# Editing a minibinder against a RelE/ParE family toxin

The target is a bacterial type II toxin-antitoxin system RelE/ParE family toxin.

Target sequence: MQCTTHYPTREKVISRTTLRLTDAAASDLAEIWKHIAVEASEEIATRFLTCVVARFDQVLRFPMSGSPRPQLATHLRVIFHDNYAIYYLPRLNEIVIVRVLHGSRDLEAIAEEEGFAL

Starting binder: MKKKIIKIAKKVLKALGISPKTIEFFVKAVENSKDDDPLEILYYLAKEGPKLKESKNSEGKKDISKILVKLRIALLFAFNNGGDVEFTFDQ

Structure prediction before any mutation:
Amino acid sequence: MQCTTHYPTREKVISRTTLRLTDAAASDLAEIWKHIAVEASEEIATRFLTCVVARFDQVLRFPMSGSPRPQLATHLRVIFHDNYAIYYLPRLNEIVIVRVLHGSRDLEAIAEEEGFAL
Amino acid sequence: MKKKIIKIAKKVLKALGISPKTIEFFVKAVENSKDDDPLEILYYLAKEGPKLKESKNSEGKKDISKILVKLRIALLFAFNNGGDVEFTFDQ
């Protein structure tokens, strides 16, 4: 599985950036990892995480590159890996990873339960 | 850079309430790995991670799979960024 993309190495939008993973996003990723590990292998599940981290690096370099989703939460943006949506908030000195959800998930139900709130 | 990996792993595992003895076990496992390749180290940790469950965490209700995912992501992030970007978890 090839997930690496070419990035300009000298283009940093934010000079000091923290990536913050919410508890909800960590839980999302743990459930996805377990699902892939059971259905395929632990190696494939670990490579999935490698691809997700590459996307985190992409939003760190280009915080506004994701598509806005204001209907789900103020300032929320999304970037994709495969069929998974990575929801994040760009802030002054940090990127907050809010959720990681399969595209089949009911986003309105999740938002009604405050699933995109910090 | 195994030293950086070990530093991050200790910090994450301590924050998640893992015992010092179990943390030292993971540190030795990383030190004994034959490879500085981030993917090989992560594969090794994934293989060793279920052993934390066998160590009977004191809380008994902690989600070991979530702890291991947090550790894997933190290590992957540190490898990809060479430590230039800080990675944190919610409190």

All structures and outcomes here come from computation, and none has been measured in an experiment.

## Round 1: glutamine in place of Tyr43, histidine in place of Phe77, threonine in place of Glu86

The starting binder is our baseline. Its Tyr43 has no steady contact, while Phe77 rests on target Leu19, Val53 and Leu60. Its Glu86 forms a salt bridge with target Arg16, touches Thr18 and hydrogen-bonds to Leu19 through the backbone. Is binding impaired by these edits?

Prediction: Yes, it is impaired. No reliable pose emerges, and we cannot separate the three effects.

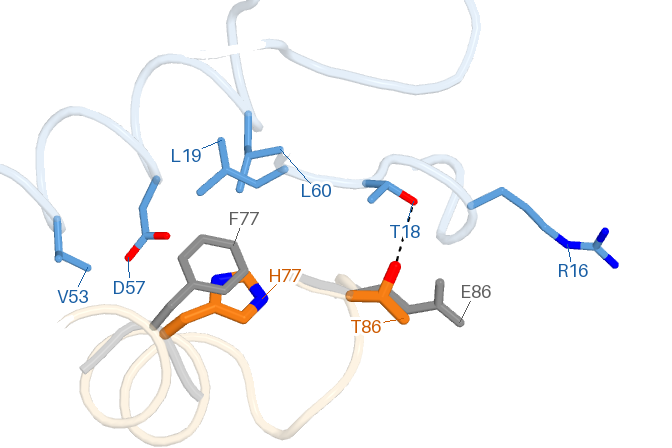
Threonine in place of Glu86 and histidine in place of Phe77 near target Arg16, Leu19 and Val53, with old side chains gray, new ones orange and target residues blue. Only one of the repeated predictions is pictured each time, with dashes for its possible hydrogen bonds; some don't hold up in repeat predictions, and the text doesn't count them.

## Round 2: arginine in place of Lys70, leucine in place of Ile73 and Phe77

Binder Lys70 pairs with target Asp23 and touches Ala26. Ile73 meets target Leu29, Leu49 and Phe56, and Phe77 covers its nonpolar patch. Does binding rise?

Prediction: No, it falls, and the binder's placement becomes uncertain. Charge and hydrophobicity are conserved, so side-chain shape may matter at one or more of these sites.

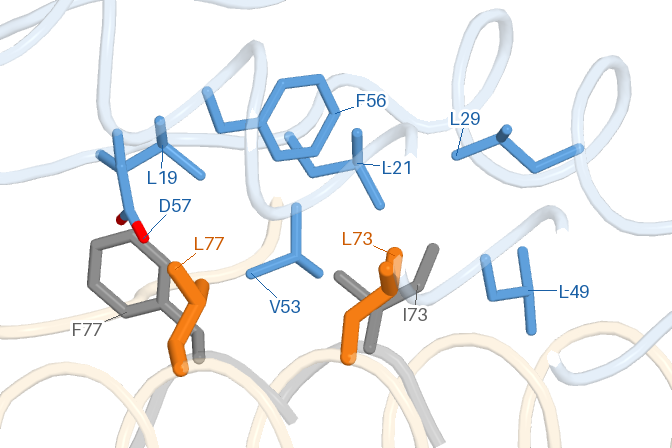
Leucine in place of Ile73 and Phe77, with target Leu19, Leu29, Leu49 and Phe56.

## Round 3: histidine in place of Phe77

Now only the binder's ring against target Leu19, Val53 and Leu60 changes. How would you characterise the impact on the bound state?

Prediction: It is destabilised, again without a trustworthy pose. The smaller, polar histidine probably covers this greasy patch poorly, which could be enough to explain round 1.

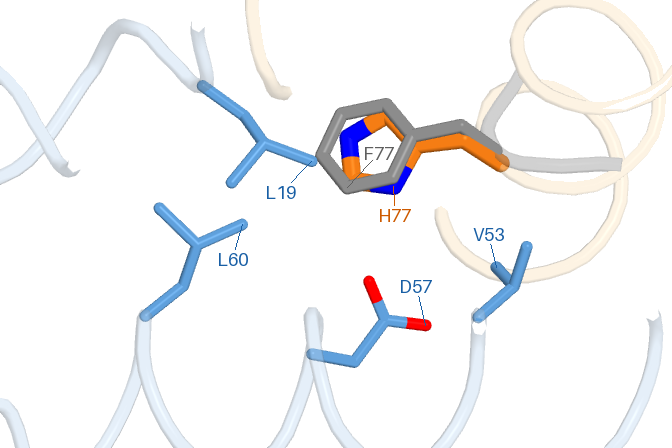
Histidine in place of Phe77, with target Leu19, Val53 and Leu60.

## Round 4: methionine in place of Arg72

Binder Arg72 lies against target Trp33 and Leu49. We need a binder at least as good as the baseline. Does this variant clear that bar?

Prediction: Yes, and by a wide margin. Methionine keeps both contacts, and binder Tyr43 now reaches target Glu43, Thr46 and Arg47. A flexible nonpolar chain likely fits here without the cost of burying a charge. Met72 joins the baseline.

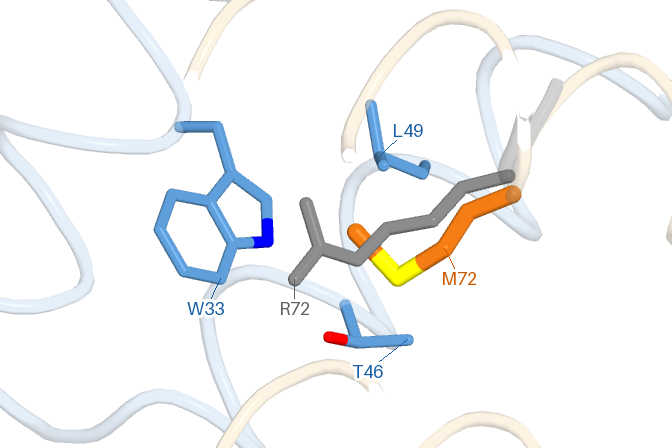
Methionine in place of Arg72, with target Trp33, Thr46 and Leu49.

## Round 5: phenylalanine in place of Leu42

Binder Leu42 only grazes target Thr46. How would phenylalanine change the interaction?

Prediction: It would weaken it greatly. The ring makes no more contact than leucine, while binder Tyr43 leaves target Thr46 and Arg47, and binder Leu68 leaves target Trp33. The bulk may displace its neighbours.

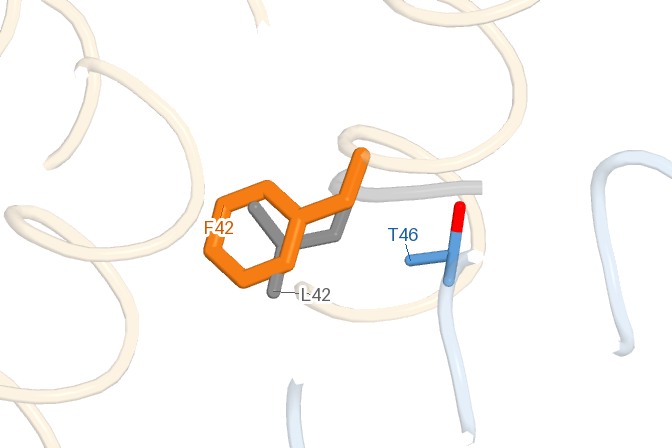
Phenylalanine in place of Leu42, with target Thr46.

## Round 6: leucine in place of Ala46

Binder Ala46 is just within reach of target Trp33, Glu42 and Thr46. Is binding impaired by leucine?

Prediction: Yes, severely. Leucine presses on target Trp33, but binder Leu68 loses that ring, and binder Tyr43 and Lys66 lose target Arg47 and Ala30, respectively. The space seems too tight for leucine.

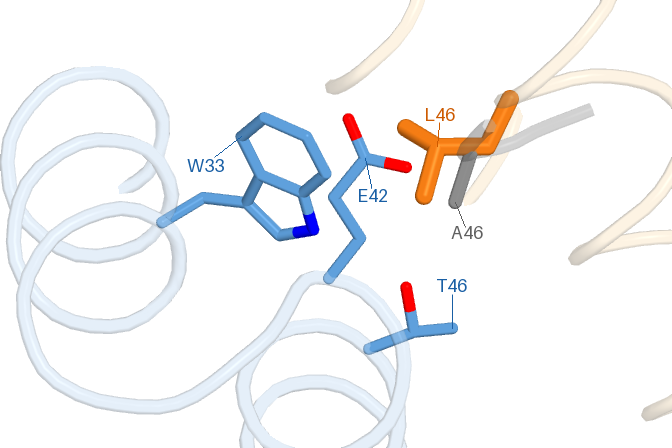
Leucine in place of Ala46, with target Trp33, Glu42 and Thr46.

## Round 7: proline in place of Asp90

Binder Asp90 has a salt bridge to target Arg20, a backbone hydrogen bond to Leu21 and contact with Thr22. Determine whether binding rises.

Prediction: No, it falls. Proline touches target Leu21 and Thr22 but makes neither polar link. Its lack of both a charge and a backbone NH probably suits this strand edge poorly.

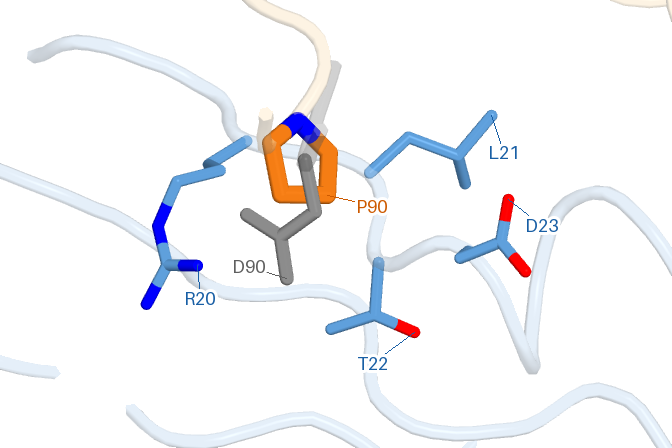
Proline in place of Asp90, with target Arg20, Leu21 and Thr22.

## Round 8: histidine in place of Met72, alanine in place of Leu76, tyrosine in place of Phe89

Binder Met72 touches target Trp33 and Leu49, Leu76 spans target Leu49, Thr50 and Val53, and Phe89 meets target Leu21. What happens to the bound state?

Prediction: It is strongly destabilised. His72 hydrogen-bonds to target Thr50 but leaves Trp33, Ala76 keeps only Val53, and Tyr89 stays on Leu21. Thinner nonpolar packing is a plausible cause, though no edit is isolated.

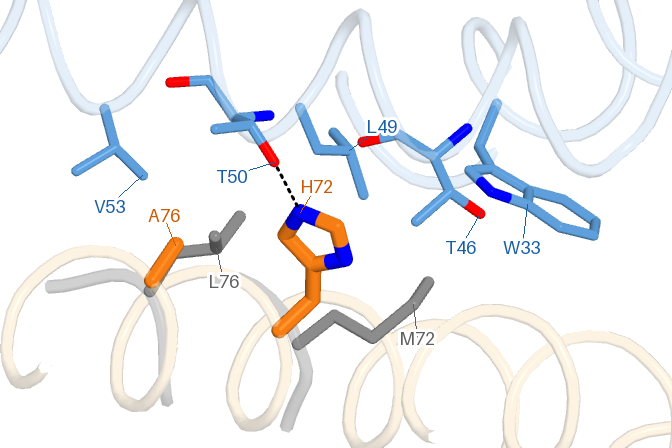
Histidine in place of Met72 and alanine in place of Leu76, with target Trp33, Leu49, Thr50 and Val53.

## Round 9: valine in place of Ala46, phenylalanine in place of Leu76, alanine in place of Phe77

Binder Ala46 skims the target near Trp33, Leu76 covers target Leu49, Thr50 and Val53, and Phe77 currently touches target Leu19 and Leu60. Is this variant at least as good as the baseline?

Prediction: No, it falls far short, and the pose shifts. Val46 meets target Glu42 and Thr46, Phe76 lies on Val53, Ala54 and Asp57, and Ala77 has no lasting contact. Binder Val69 and Met72 both lose target Trp33. Together, the size changes probably spoil the fit.

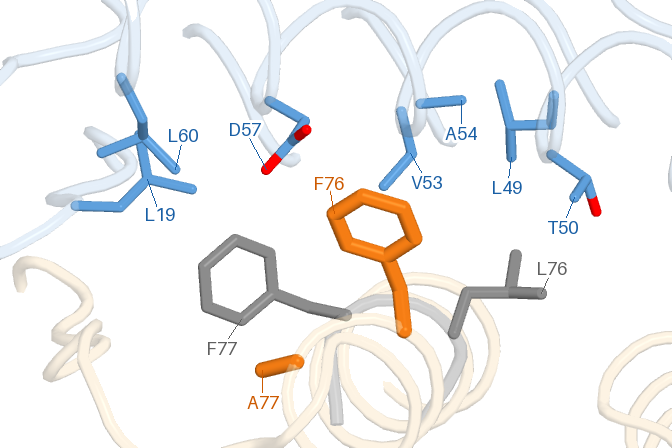
Phenylalanine in place of Leu76 and alanine in place of Phe77, with target Leu19, Leu49, Val53 and Leu60.

## Round 10: threonine in place of Glu86

In this baseline, binder Glu86 touches target Thr18 and shares a backbone hydrogen bond with Leu19. How would threonine change the interaction?

Prediction: It likely wouldn't change it, and we keep Glu86. Threonine preserves both contacts and adds a backbone bond to target Thr17, while other contacts come and go. The backbone seems to matter more here than the side chain.

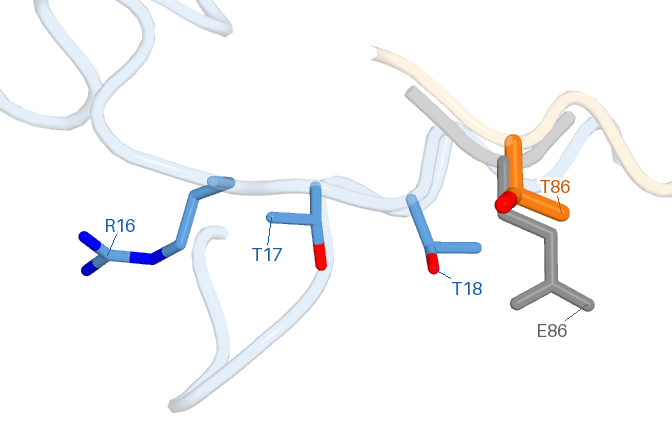
Threonine in place of Glu86, with target Arg16, Thr17 and Thr18.

## Round 11: histidine in place of Lys47

Binder Lys47 brushes target Glu42. Is binding impaired by histidine?

Prediction: Yes, it is impaired. Histidine's contact is just as faint, so the contacts offer no explanation. Losing positive charge near an acidic residue is one possibility.

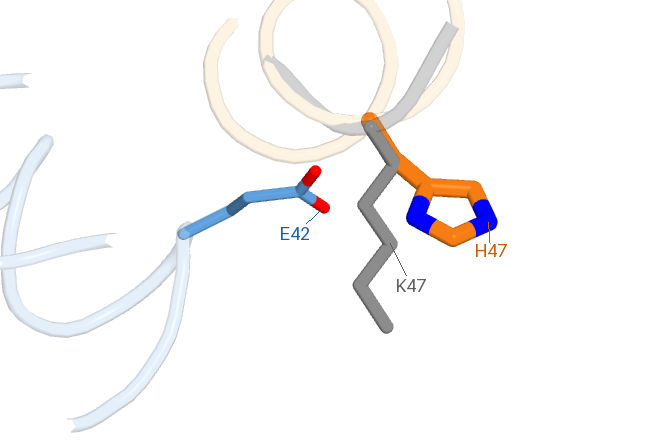
Histidine in place of Lys47, with target Glu42.

## Round 12: arginine in place of Pro50, threonine in place of Asn81, aspartate in place of Thr88

Binder Pro50 scarcely reaches target Trp33, Asn81 hydrogen-bonds to target Asp57, and Thr88 makes backbone bonds with target Leu19 and Leu21. Does binding rise?

Prediction: Yes, it rises. Arg50 lies along target Trp33 and Ala37 and forms a salt bridge with Glu42. Thr81 rests on target Asp57, and Asp88 pairs with Arg20 while keeping the bond to Leu21. The new charge pairs may help, but the credit belongs to the set. All three edits enter the baseline.

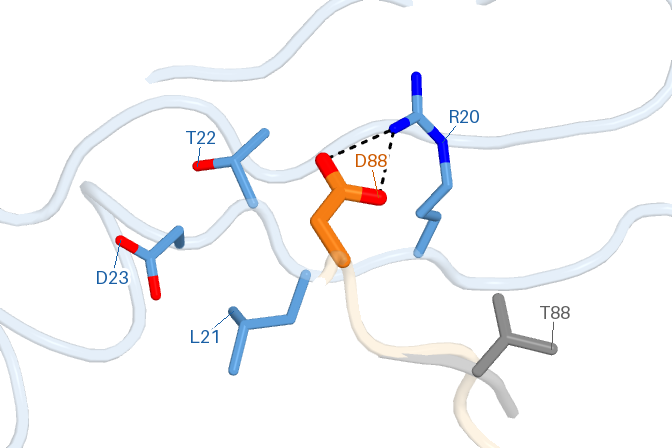
Aspartate in place of Thr88, with the old binder laid onto the new pose beside target Arg20, Leu21 and Thr22.

## Round 13: glycine in place of Ala46, lysine in place of Ser65, leucine in place of Thr81

Binder Ala46 now sits on target Trp33, Ser65 lightly touches target Ala30 and Lys34, and Thr81 meets target Asp57. How would you characterise the impact on the bound state?

Prediction: It is greatly destabilised, with no dependable pose. Glycine may loosen its helix, lysine may repel target Lys34, and leucine may suit target Asp57 poorly. We cannot tell which matters.

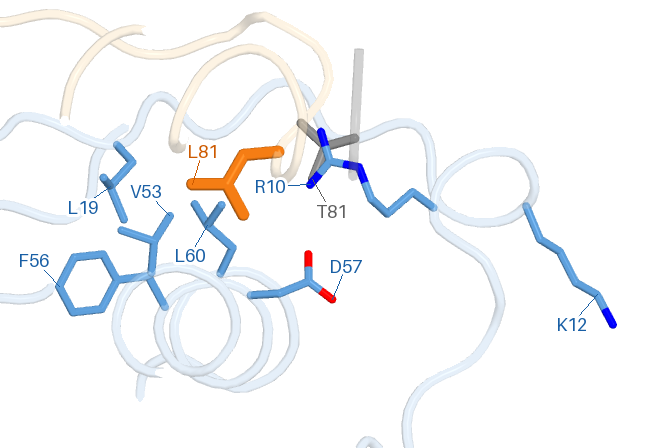
Leucine in place of Thr81, with target Val53, Phe56, Asp57 and Leu60.

## Round 14: alanine in place of Leu39

Binder Leu39 has marginal contact with target Thr50. We need to match the baseline at least. Does alanine clear that bar?

Prediction: No, it falls short. Alanine makes no steady contact, and binder Gln91 loses its backbone bond to target Asp23. These small changes explain little, though leucine may support the binder's own fold.

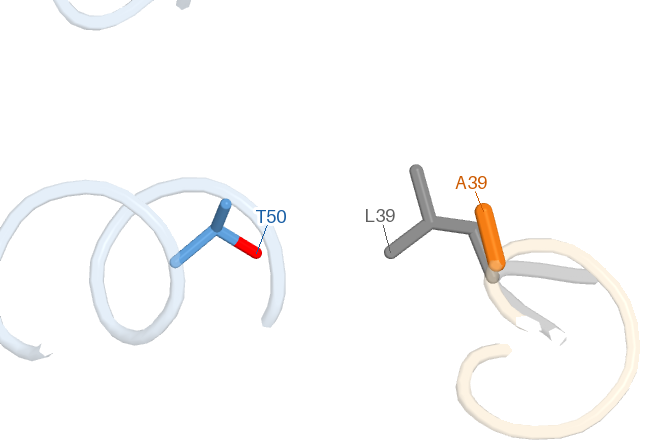
Alanine in place of Leu39, with target Thr50.

## Round 15: valine in place of Asn80

Binder Asn80 just reaches target Val53. How would valine change the interaction?

Prediction: It would weaken it. Val80 settles on target Val53, but binder Ile73 loses that contact. The edit may merely trade contacts while putting a β-branched residue in a helix, where it is less favourable.

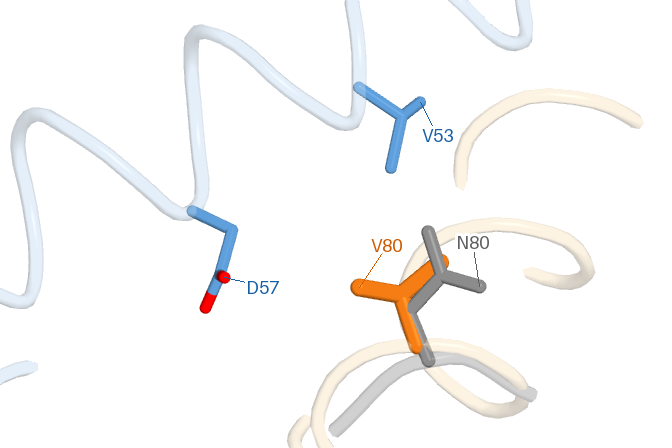
Valine in place of Asn80, with target Val53 and Asp57.

## Round 16: glutamate in place of Arg50

Binder Arg50 touches target Trp33 and Ala37 and pairs with Glu42. Is binding impaired by reversing its charge?

Prediction: Yes, severely. Glutamate retains only the Trp33 contact. Losing the salt bridge and bringing a negative charge near target Glu42 is the likely reason.

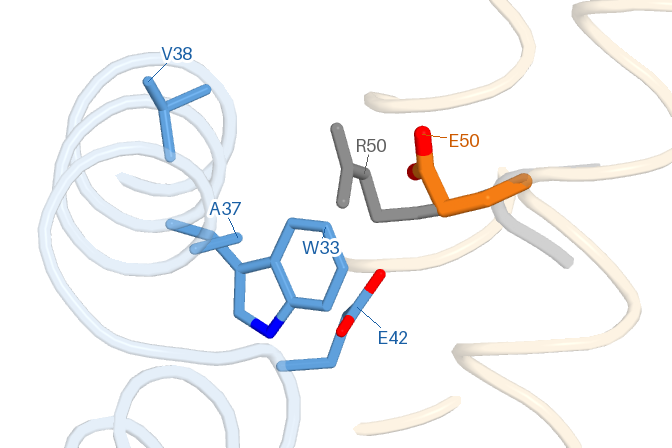
Glutamate in place of Arg50, with target Trp33, Ala37 and Glu42.

## Round 17: histidine in place of Gly49

Binder Gly49, in a helix, has no regular contact with the target. Determine whether binding rises with histidine.

Prediction: Yes, it rises. His49 packs against target Trp33, while binder Arg50 gives up its packing but keeps the salt bridge to Glu42. Binder Asp63 and Ser65 also engage target Lys34. Histidine may both cover the tryptophan and steady the helix, and it joins the baseline.

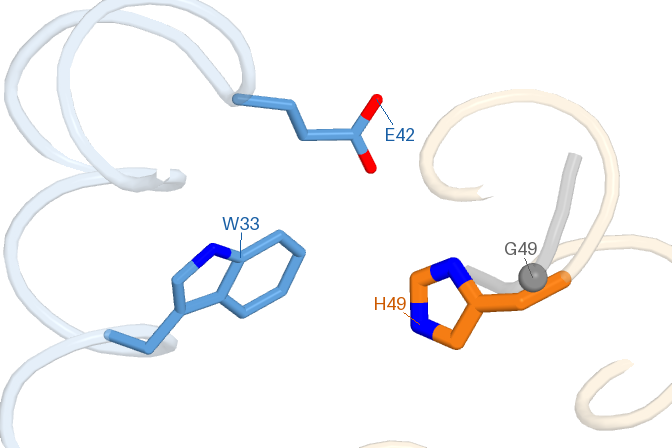
Histidine in place of Gly49, with target Trp33 and Glu42.

## What this target wants from a binder

The best design carries His49, Arg50, Met72, Thr81 and Asp88. It is predicted to bind far better than the starting binder, with a confidently modelled interface.

Best design: MKKKIIKIAKKVLKALGISPKTIEFFVKAVENSKDDDPLEILYYLAKEHRKLKESKNSEGKKDISKILVKLMIALLFAFNTGGDVEFDFDQ

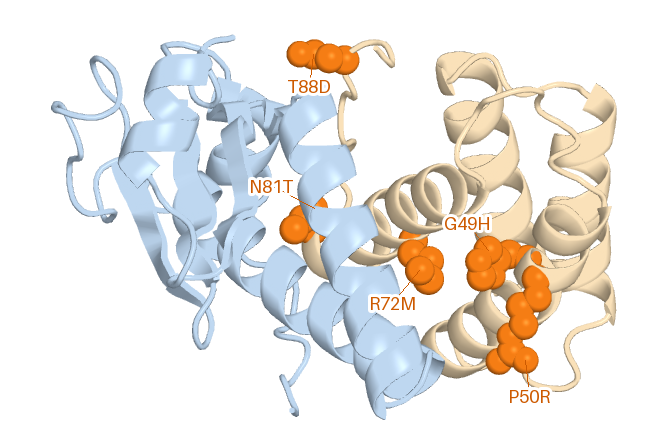
The whole final complex, with the target pale blue, the binder pale orange and side chains that differ from the start as orange spheres.

The predictions favour a nonpolar face on the binder's fourth helix. Val69, Met72, Ile73 and Leu76 cover target Leu29, Trp33, Leu49 and Val53, while Phe77 sits on target Leu19, Val53 and Leu60. Methionine at 72 and phenylalanine at 77 have the most direct support. Binder Ala46, His49 and Leu68 complete the packing around target Trp33, and binder Tyr43 lies on target Glu43, Thr46 and Arg47.

Around this core, the predictions favour complementary charges: binder Lys47 and Arg50 for target Glu43 and Glu42, binder Lys66 for target Asp23, binder Asp63 for target Lys34, and binder Asp88 for target Arg20. The binder's tail hydrogen-bonds through its backbone to target Leu19 and Leu21, with either glutamate or threonine tolerated at 86.

In the binder, the predictions argue against extra bulk at 42 and 46, alanine at 39, histidine at 47 or 77, negative charge at 50, valine at 80 and proline at 90. They also suggest caution over any new contact that comes at a neighbour's expense.